# Fitting a nanobody to the chaperone TorD

How do you cover a greasy surface when charged groups sit right beside it? That is the problem at this site on TorD, a bacterial molecular chaperone, where helices and loops set leucines and phenylalanines among acidic side chains and arginines. Burying carbon usually pays, while stripping water from a charge has a cost.

Here is the target: MSAVRPDEFEALADAYAFLGNSLLRPMSQTASVGLDAGFWAAFPDFGSEAVAAAVRELALWAEAGSSAAEADRVRDVSVEYTQLFVGPPKPAAPPWETMNRAEGVTVGFGEPTFQMRQLLGAVGLELSNENRQYEDHMGIELLYLSELCRRAGARKGEAASSTASEPVNDAEAAETAGETAPEPTDFITKHPLAWIDFFSARVREAAPDGYFVRLLALTKALLQQQVACG

And here is our starting binder, a 119-residue nanobody: EVQLLESGGGEVQPGGSLRLSCAASGFFFGIYDMSWYRQAPGKQREWVSHIDFRGKITYAESVKGRFTISRDNAKNTLYLQMSSLRAEDTAVYYCARIQDTELWKETVWGQGTLVTVKP

In silico complex, binder last:
Amino acid sequence: MSAVRPDEFEALADAYAFLGNSLLRPMSQTASVGLDAGFWAAFPDFGSEAVAAAVRELALWAEAGSSAAEADRVRDVSVEYTQLFVGPPKPAAPPWETMNRAEGVTVGFGEPTFQMRQLLGAVGLELSNENRQYEDHMGIELLYLSELCRRAGARKGEAASSTASEPVNDAEAAETAGETAPEPTDFITKHPLAWIDFFSARVREAAPDGYFVRLLALTKALLQQQVACG
Amino acid sequence: EVQLLESGGGEVQPGGSLRLSCAASGFFFGIYDMSWYRQAPGKQREWVSHIDFRGKITYAESVKGRFTISRDNAKNTLYLQMSSLRAEDTAVYYCARIQDTELWKETVWGQGTLVTVKP
């Protein structure tokens, strides 16, 4: 199993950003490319059979619905999103780490929320004033992971291209707080991967044939592949 | 590395047409919003057109009906078809990759390609 290359870090960062955004907003307010089987056909598998299988399932799902009008498909996925992650009166599959670390936890604000707030703050990030989410939302954890991957790729890319002389023309990115951020695999193990199985089980129970159970299968496969590669 | 490389600029007579291309590499093109901007000499950079990752398109009022933005995700390429060109369209045209998330907003710029509409 090969270590993650600098260019693979950028592709991982893109993938996690897409997945994170998909969990934070209904499809009517974000990307609808997941309806396009061609989008999935182009999605990288990172050398993982598990990732390839999850992508294939999404492509098949997208193709199976391809005869319907796009507006109707977007609406259906947005309804699924709302029933799963919003309510009313409450989400069928609460998307916060706090509520998914153990059975019987029904409080949405807890220690993982503070841990994520600290991690975001250490790299100069915070939720926008308009956000209605807690920091331990799976989508926020995936966006944070996307940023960790970008920083890891930039560091390794700089090292790989630096031979003898500079000048270094890196913009503000090298000066930012990447020096205090955890390695992507350490974060994955402690946060999203630690609770995604419990979360996915709730999504599957509520919407077994839907988009999000498949999207989370891909998310897990990516998280596991990155940990396996180090 | 992320790269955006514009081409297709040149000199053209008023009323003429040009097609600009932006070749993208080093990132997953299909999930990003893409835009064209332009900057005339001595002026601030101004927005021209936007196509989001869903394919939804918007235009600046000054170019509506004359310019057409499009994207080919299989070729990682953004296009701007310009027609009925006018002297005020003379500018360096820039491709831009846009990412707007709950945590950050980022724009990555291309090198630019010069479009000159002769008086």

We number each chain sequentially, without an antibody numbering scheme. Every structure and binding outcome here is a computer prediction, and none has been measured.

Of the nanobody's three binding loops, CDR1 begins against target D14, F18 and F39, and CDR2 beside target T30 and A31. CDR3 reaches from target L24 and R25 across to L120, L143 and R150. Each trial edits the best design so far, which we call the working design.

## Trial 1: E102G

Relative to the working design, E102G is predicted to bind worse. In CDR3, binder E102 rests against target L24 and forms a salt bridge with R25. With glycine, the binder cannot be placed reliably, so we can only infer a cause: lost side-chain packing, perhaps, or a floppier loop. We keep E102.

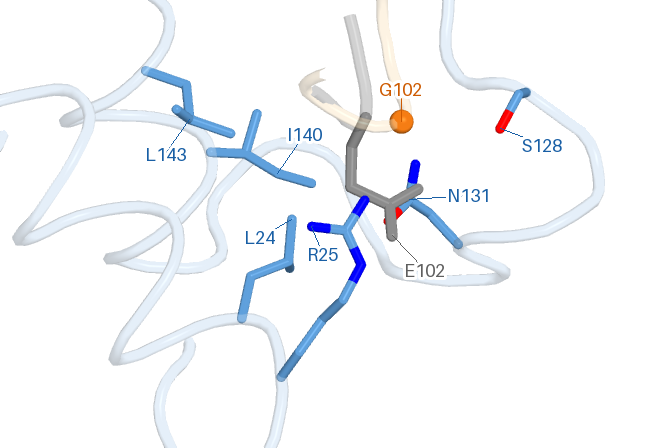
Binder edit E102G is shown with the old side chain gray, the new residue orange, and target residues including L24, R25 and S128 blue. Here and below, any dashes link polar atoms that lie close in one sampled model; a bond that most other predictions lack is treated as absent in the text.

## Trial 2: I31H

Following I31H, predicted binding is reduced. Binder I31, in CDR1, nestles against target F18, F39 and D14, whereas the histidine variant has no dependable pose. A polar ring is plausibly a poorer partner for two phenylalanines than a branched hydrocarbon, and isoleucine stays.

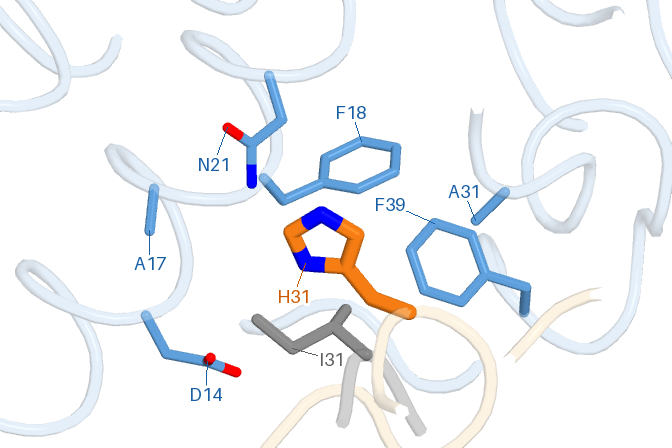
Here is I31H, with target D14, F18 and F39.

## Trial 3: Q99W

Q99W is expected to make the nanobody a looser binder than the working design. Binder Q99, in CDR3, hydrogen-bonds to target R150. The variant's placement is uncertain, but tryptophan's large, rigid ring may be hard to accommodate where a slender amide fits. We retain glutamine.

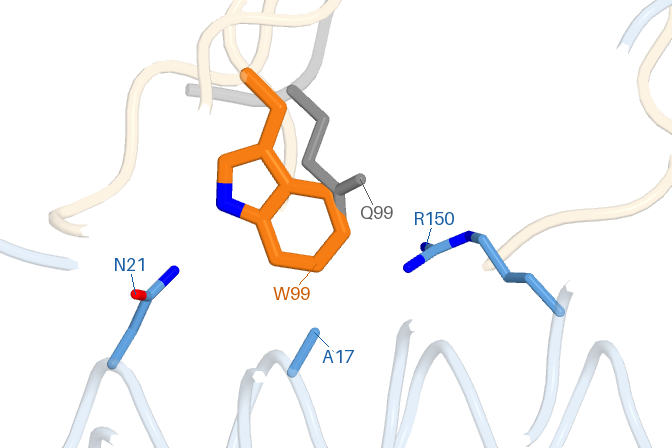
Q99W appears with target A17, N21 and R150.

## Trial 4: F28M

The F28M variant should, by prediction, bind more tightly than the working design. Binder F28, in CDR1, lies against target D14, F39, F43 and P44, with its backbone hydrogen-bonded to D14. Methionine keeps all of this except the P44 contact, and elsewhere binder Q99 loses its bond to target R150.

So the contacts alone do not explain the gain. Perhaps a flexible, nonpolar chain settles against the target's rings more comfortably than another ring does. We carry F28M forward.

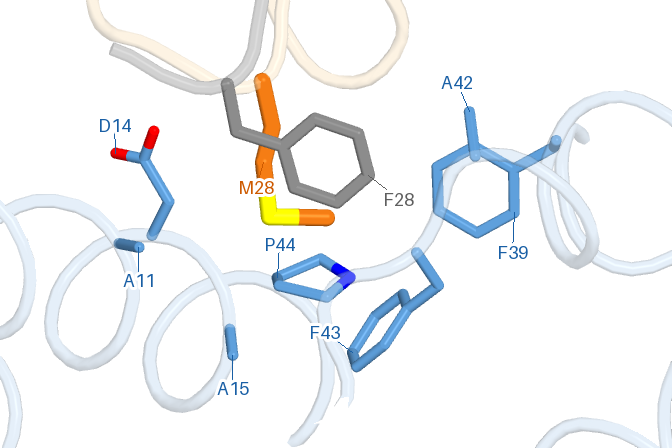
F28M is drawn with target D14, F39, F43 and P44.

## Trial 5: M28K

For M28K, the predicted outcome is a large loss of affinity. Binder M28 contacts target D14, F39 and F43, and with lysine no convincing arrangement emerges. You might hope that lysine would pair with D14, but the cost of burying its charge beside two phenylalanines probably dominates. Methionine remains.

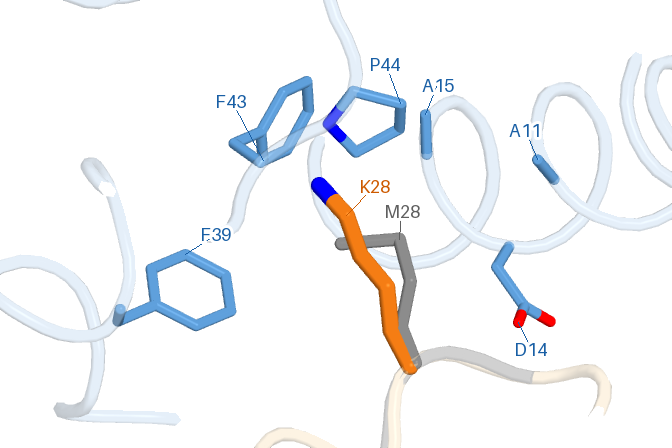
The M28K variant is laid onto the earlier design's pose, beside target D14, F39 and F43.

## Trial 6: L103I

Compared with the working design, L103I is expected to bind worse. Binder L103, in CDR3, sits among target L120, L127, I140 and L143. Isoleucine touches all of them and adds Y144. A longer list of neighbours need not mean a better fit: branching closer to the backbone may suit this hydrophobic patch less well. We keep leucine.

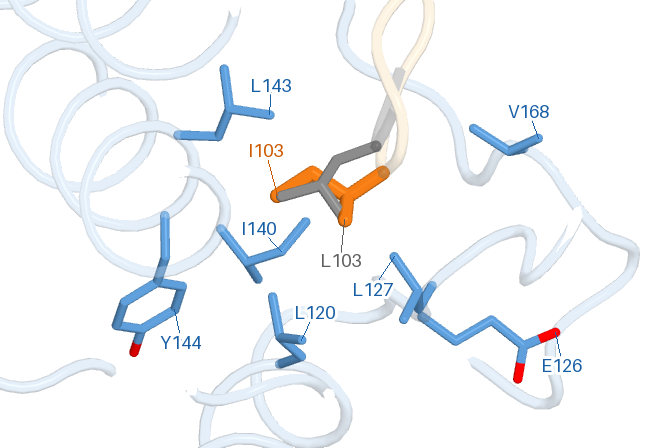
L103I is shown among target L120, L127, I140, L143 and Y144.

## Trial 7: T101D

After T101D, computed binding falls sharply. Binder T101, in CDR3, leans on target L143, and so does the aspartate. Elsewhere, binder Y32 and Q99 gain hydrogen bonds to target R150, while binder W104 loses contact with L143.

A reasonable inference is that a carboxylate pressed against a leucine gives up water at a price the new bonds cannot repay. Threonine stays.

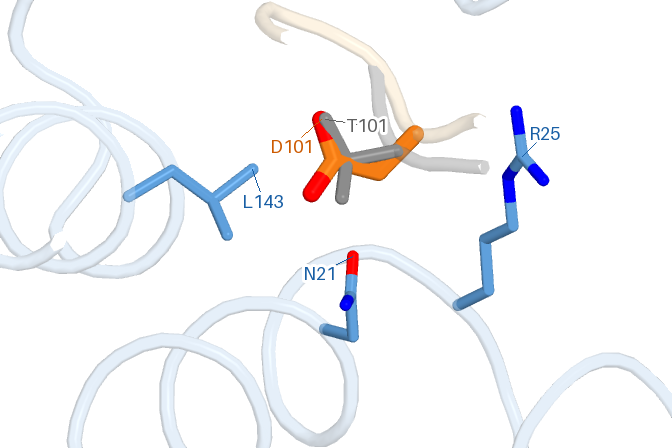
Here is T101D, with target N21, R25 and L143.

## Trial 8: R54E

R54E likely loosens binding in the modelled complex. In the working design, binder R54 in CDR2 hydrogen-bonds to the backbone of target S28. Glutamate only grazes target M27, T30, A31 and S32. It is shorter and cannot donate a hydrogen bond as arginine does, which may account for the loss. We retain R54.

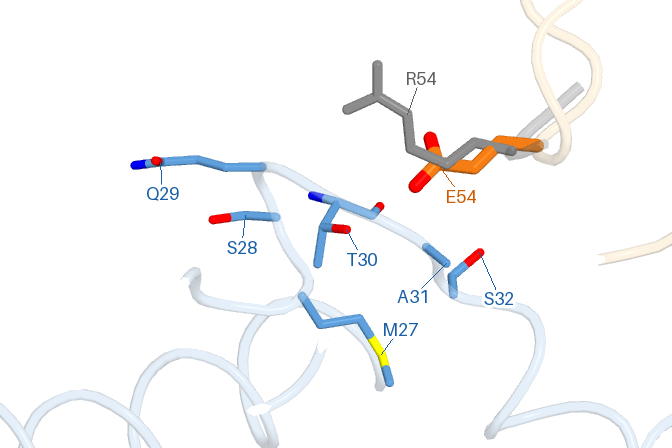
R54E appears beside the target stretch from M27 to S32.

## Trial 9: Y32F

The Y32F variant is expected to bind about as well as the working design. Binder Y32, in CDR1, both lies against target D14 and hydrogen-bonds to it. Phenylalanine keeps the packing and gives up the bond, suggesting that the hydroxyl adds little on balance. With no clear gain, we stay with tyrosine.

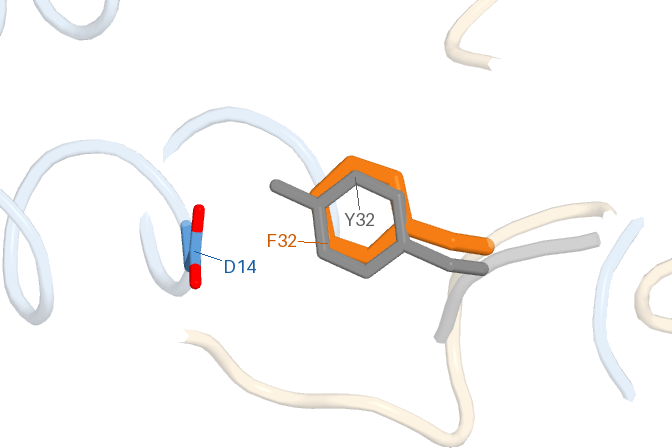
Y32F is drawn with target D14.

## Trial 10: G30I

For G30I, the prediction is essentially no change in affinity. Binder G30, in CDR1, scarcely reaches target V33, while isoleucine settles against both V33 and F39. That looks like good hydrophobic chemistry, and the contacts do not tell us why it earns nothing. The working design keeps glycine.

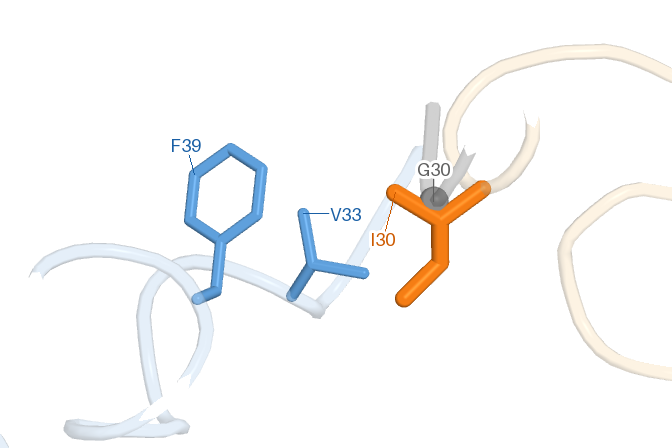
G30I is shown beside target V33 and F39.

## Trial 11: F53G

Relative to the working design, F53G is predicted to bind far better. Binder F53, in CDR2, presses against target T30 and A31. Glycine merely brushes S32 and V33, and binder E102 loses a hydrogen bond to target N131.

Why would removing contacts help? The contacts themselves give no answer. Possibly the ring crowds this target loop, or glycine lets CDR2 adopt a more comfortable backbone shape. We carry F53G forward alongside F28M.

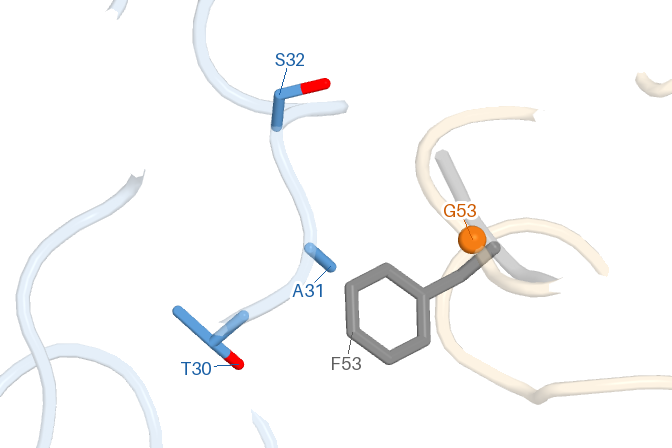
Here is F53G, with target T30, A31 and S32.

## Trial 12: D100E

Following D100E, modelled binding is about the same. Binder D100, in CDR3, has only a glancing contact with target R25, and glutamate has an equally faint one with N21. Binder E102 gains packing and a hydrogen bond with target N131, to no evident benefit. Position 100 seems peripheral enough to take either acid, and we leave it as aspartate.

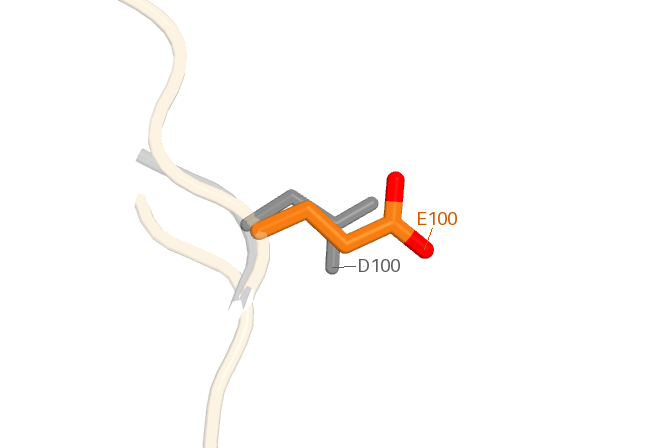
D100E is shown with no target residue near enough to draw.

## Trial 13: Y32S

Y32S is predicted to make the nanobody a much looser binder. Where binder Y32 packs and hydrogen-bonds with target D14, serine makes no lasting contact. Other residues find partners: binder M28 touches target A15, and salt bridges join binder R97 to target D14 and binder E106 to target R150.

These apparently do not compensate. Recall that phenylalanine is tolerated here, so the ring is probably what matters. We keep Y32.

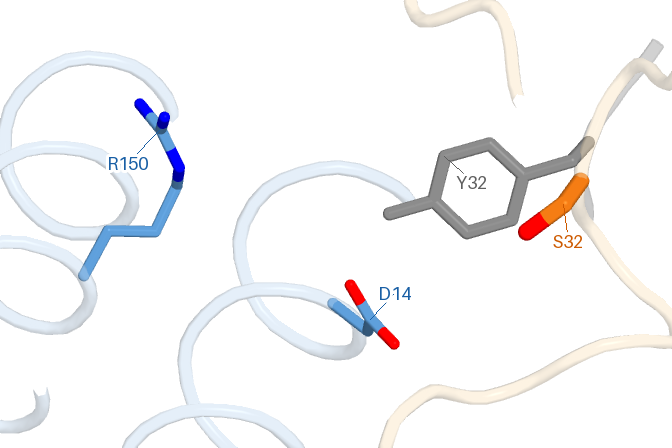
Y32S appears with target D14 and R150.

## Trial 14: E102V

The E102V variant should match the working design fairly closely in predicted binding. By now, binder E102 contacts target L24 and I140, forms its salt bridge with R25, and uses its backbone to hydrogen-bond with S128. Valine instead lies against L127 and N131, keeping the backbone-to-backbone bond with S128, while binder L103 loses contact with target I140. The salt bridge therefore looks replaceable, although we do not adopt the edit.

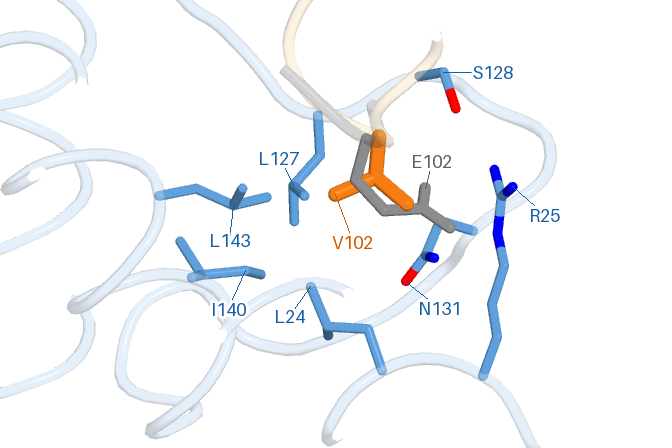
E102V is drawn with target L24, R25, L127, S128 and N131.

## Trial 15: E102P

For E102P, the predicted outcome is little or no change in affinity. Proline gives up the salt bridge to target R25, touches L24, N131 and L143, and preserves the backbone-to-backbone bond with S128.

Glutamate, valine and proline all offer some packing and restrain the backbone more than glycine does. That could explain why only glycine fares worse, though it is tested in an earlier design. E102 stays.

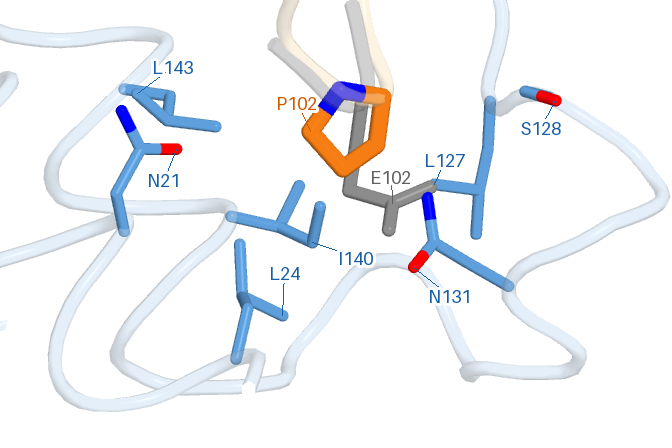
E102P is shown with target L24, S128, N131 and L143.

## Trial 16: W104G

Relative to the working design, W104G is expected to bind about the same. Binder W104, in CDR3, covers target L125 and L143. Glycine makes no persistent contact, while binder Y32 gains a hydrogen bond to target R150. That bond may offset the loss, or the tryptophan may contribute little to begin with. We leave W104 in place.

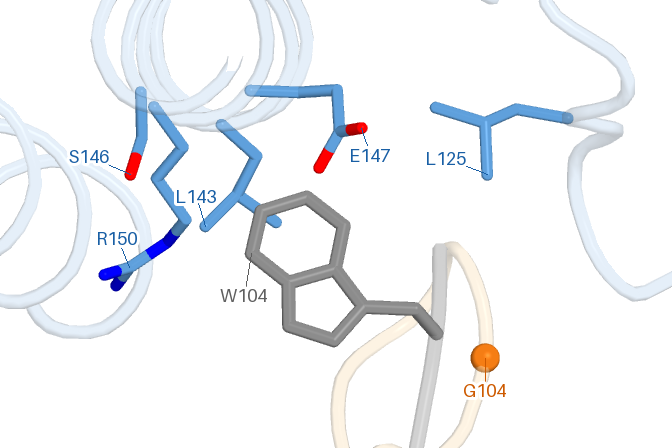
Here is W104G, with target L125, L143, E147 and R150.

## F28M and F53G together

The best design overall carries F28M and F53G. It is predicted to bind far better than the start, and its interface is modelled with confidence.

Here is its sequence: EVQLLESGGGEVQPGGSLRLSCAASGFMFGIYDMSWYRQAPGKQREWVSHIDGRGKITYAESVKGRFTISRDNAKNTLYLQMSSLRAEDTAVYYCARIQDTELWKETVWGQGTLVTVKP

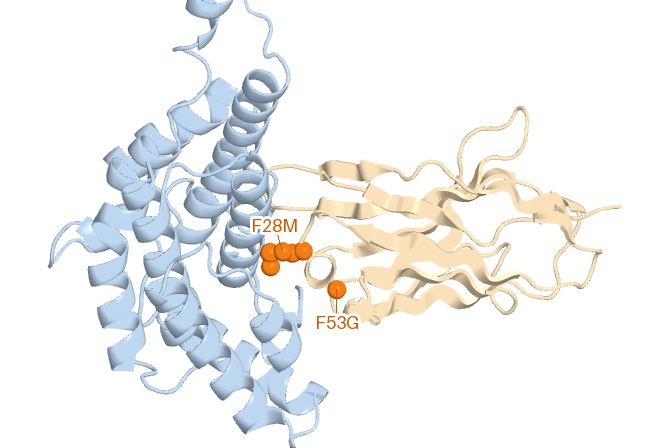
The whole final complex shows the target pale blue and the binder pale orange, with orange spheres marking the changes F28M and F53G.

So what does TorD want from a binder? The predictions favor well-fitted, uncharged side chains on two hydrophobic patches. Around target F18, F39 and F43, that means flexible methionine at binder position 28 and isoleucine at 31, with an aromatic ring at 32 against target D14. Around target L120, L127, I140 and L143, it means leucine rather than isoleucine at binder position 103, and threonine at 101.

In the binder's CDR2, they favor glycine at 53 and an arginine at 54 that reaches the target's backbone. Binder position 102 accepts glutamate, valine or proline, each bonding backbone to backbone with target S128. The edits tried at binder positions 30, 100 and 104 make little difference.

The predictions argue against lysine at 28, aspartate at 101 and serine at 32 most strongly, and against keeping phenylalanine at 53. They also disfavor histidine at 31, glutamate at 54, tryptophan at 99 and glycine at 102. On this surface, an extra hydrogen bond or salt bridge seems a poor substitute for a side chain that suits its surroundings.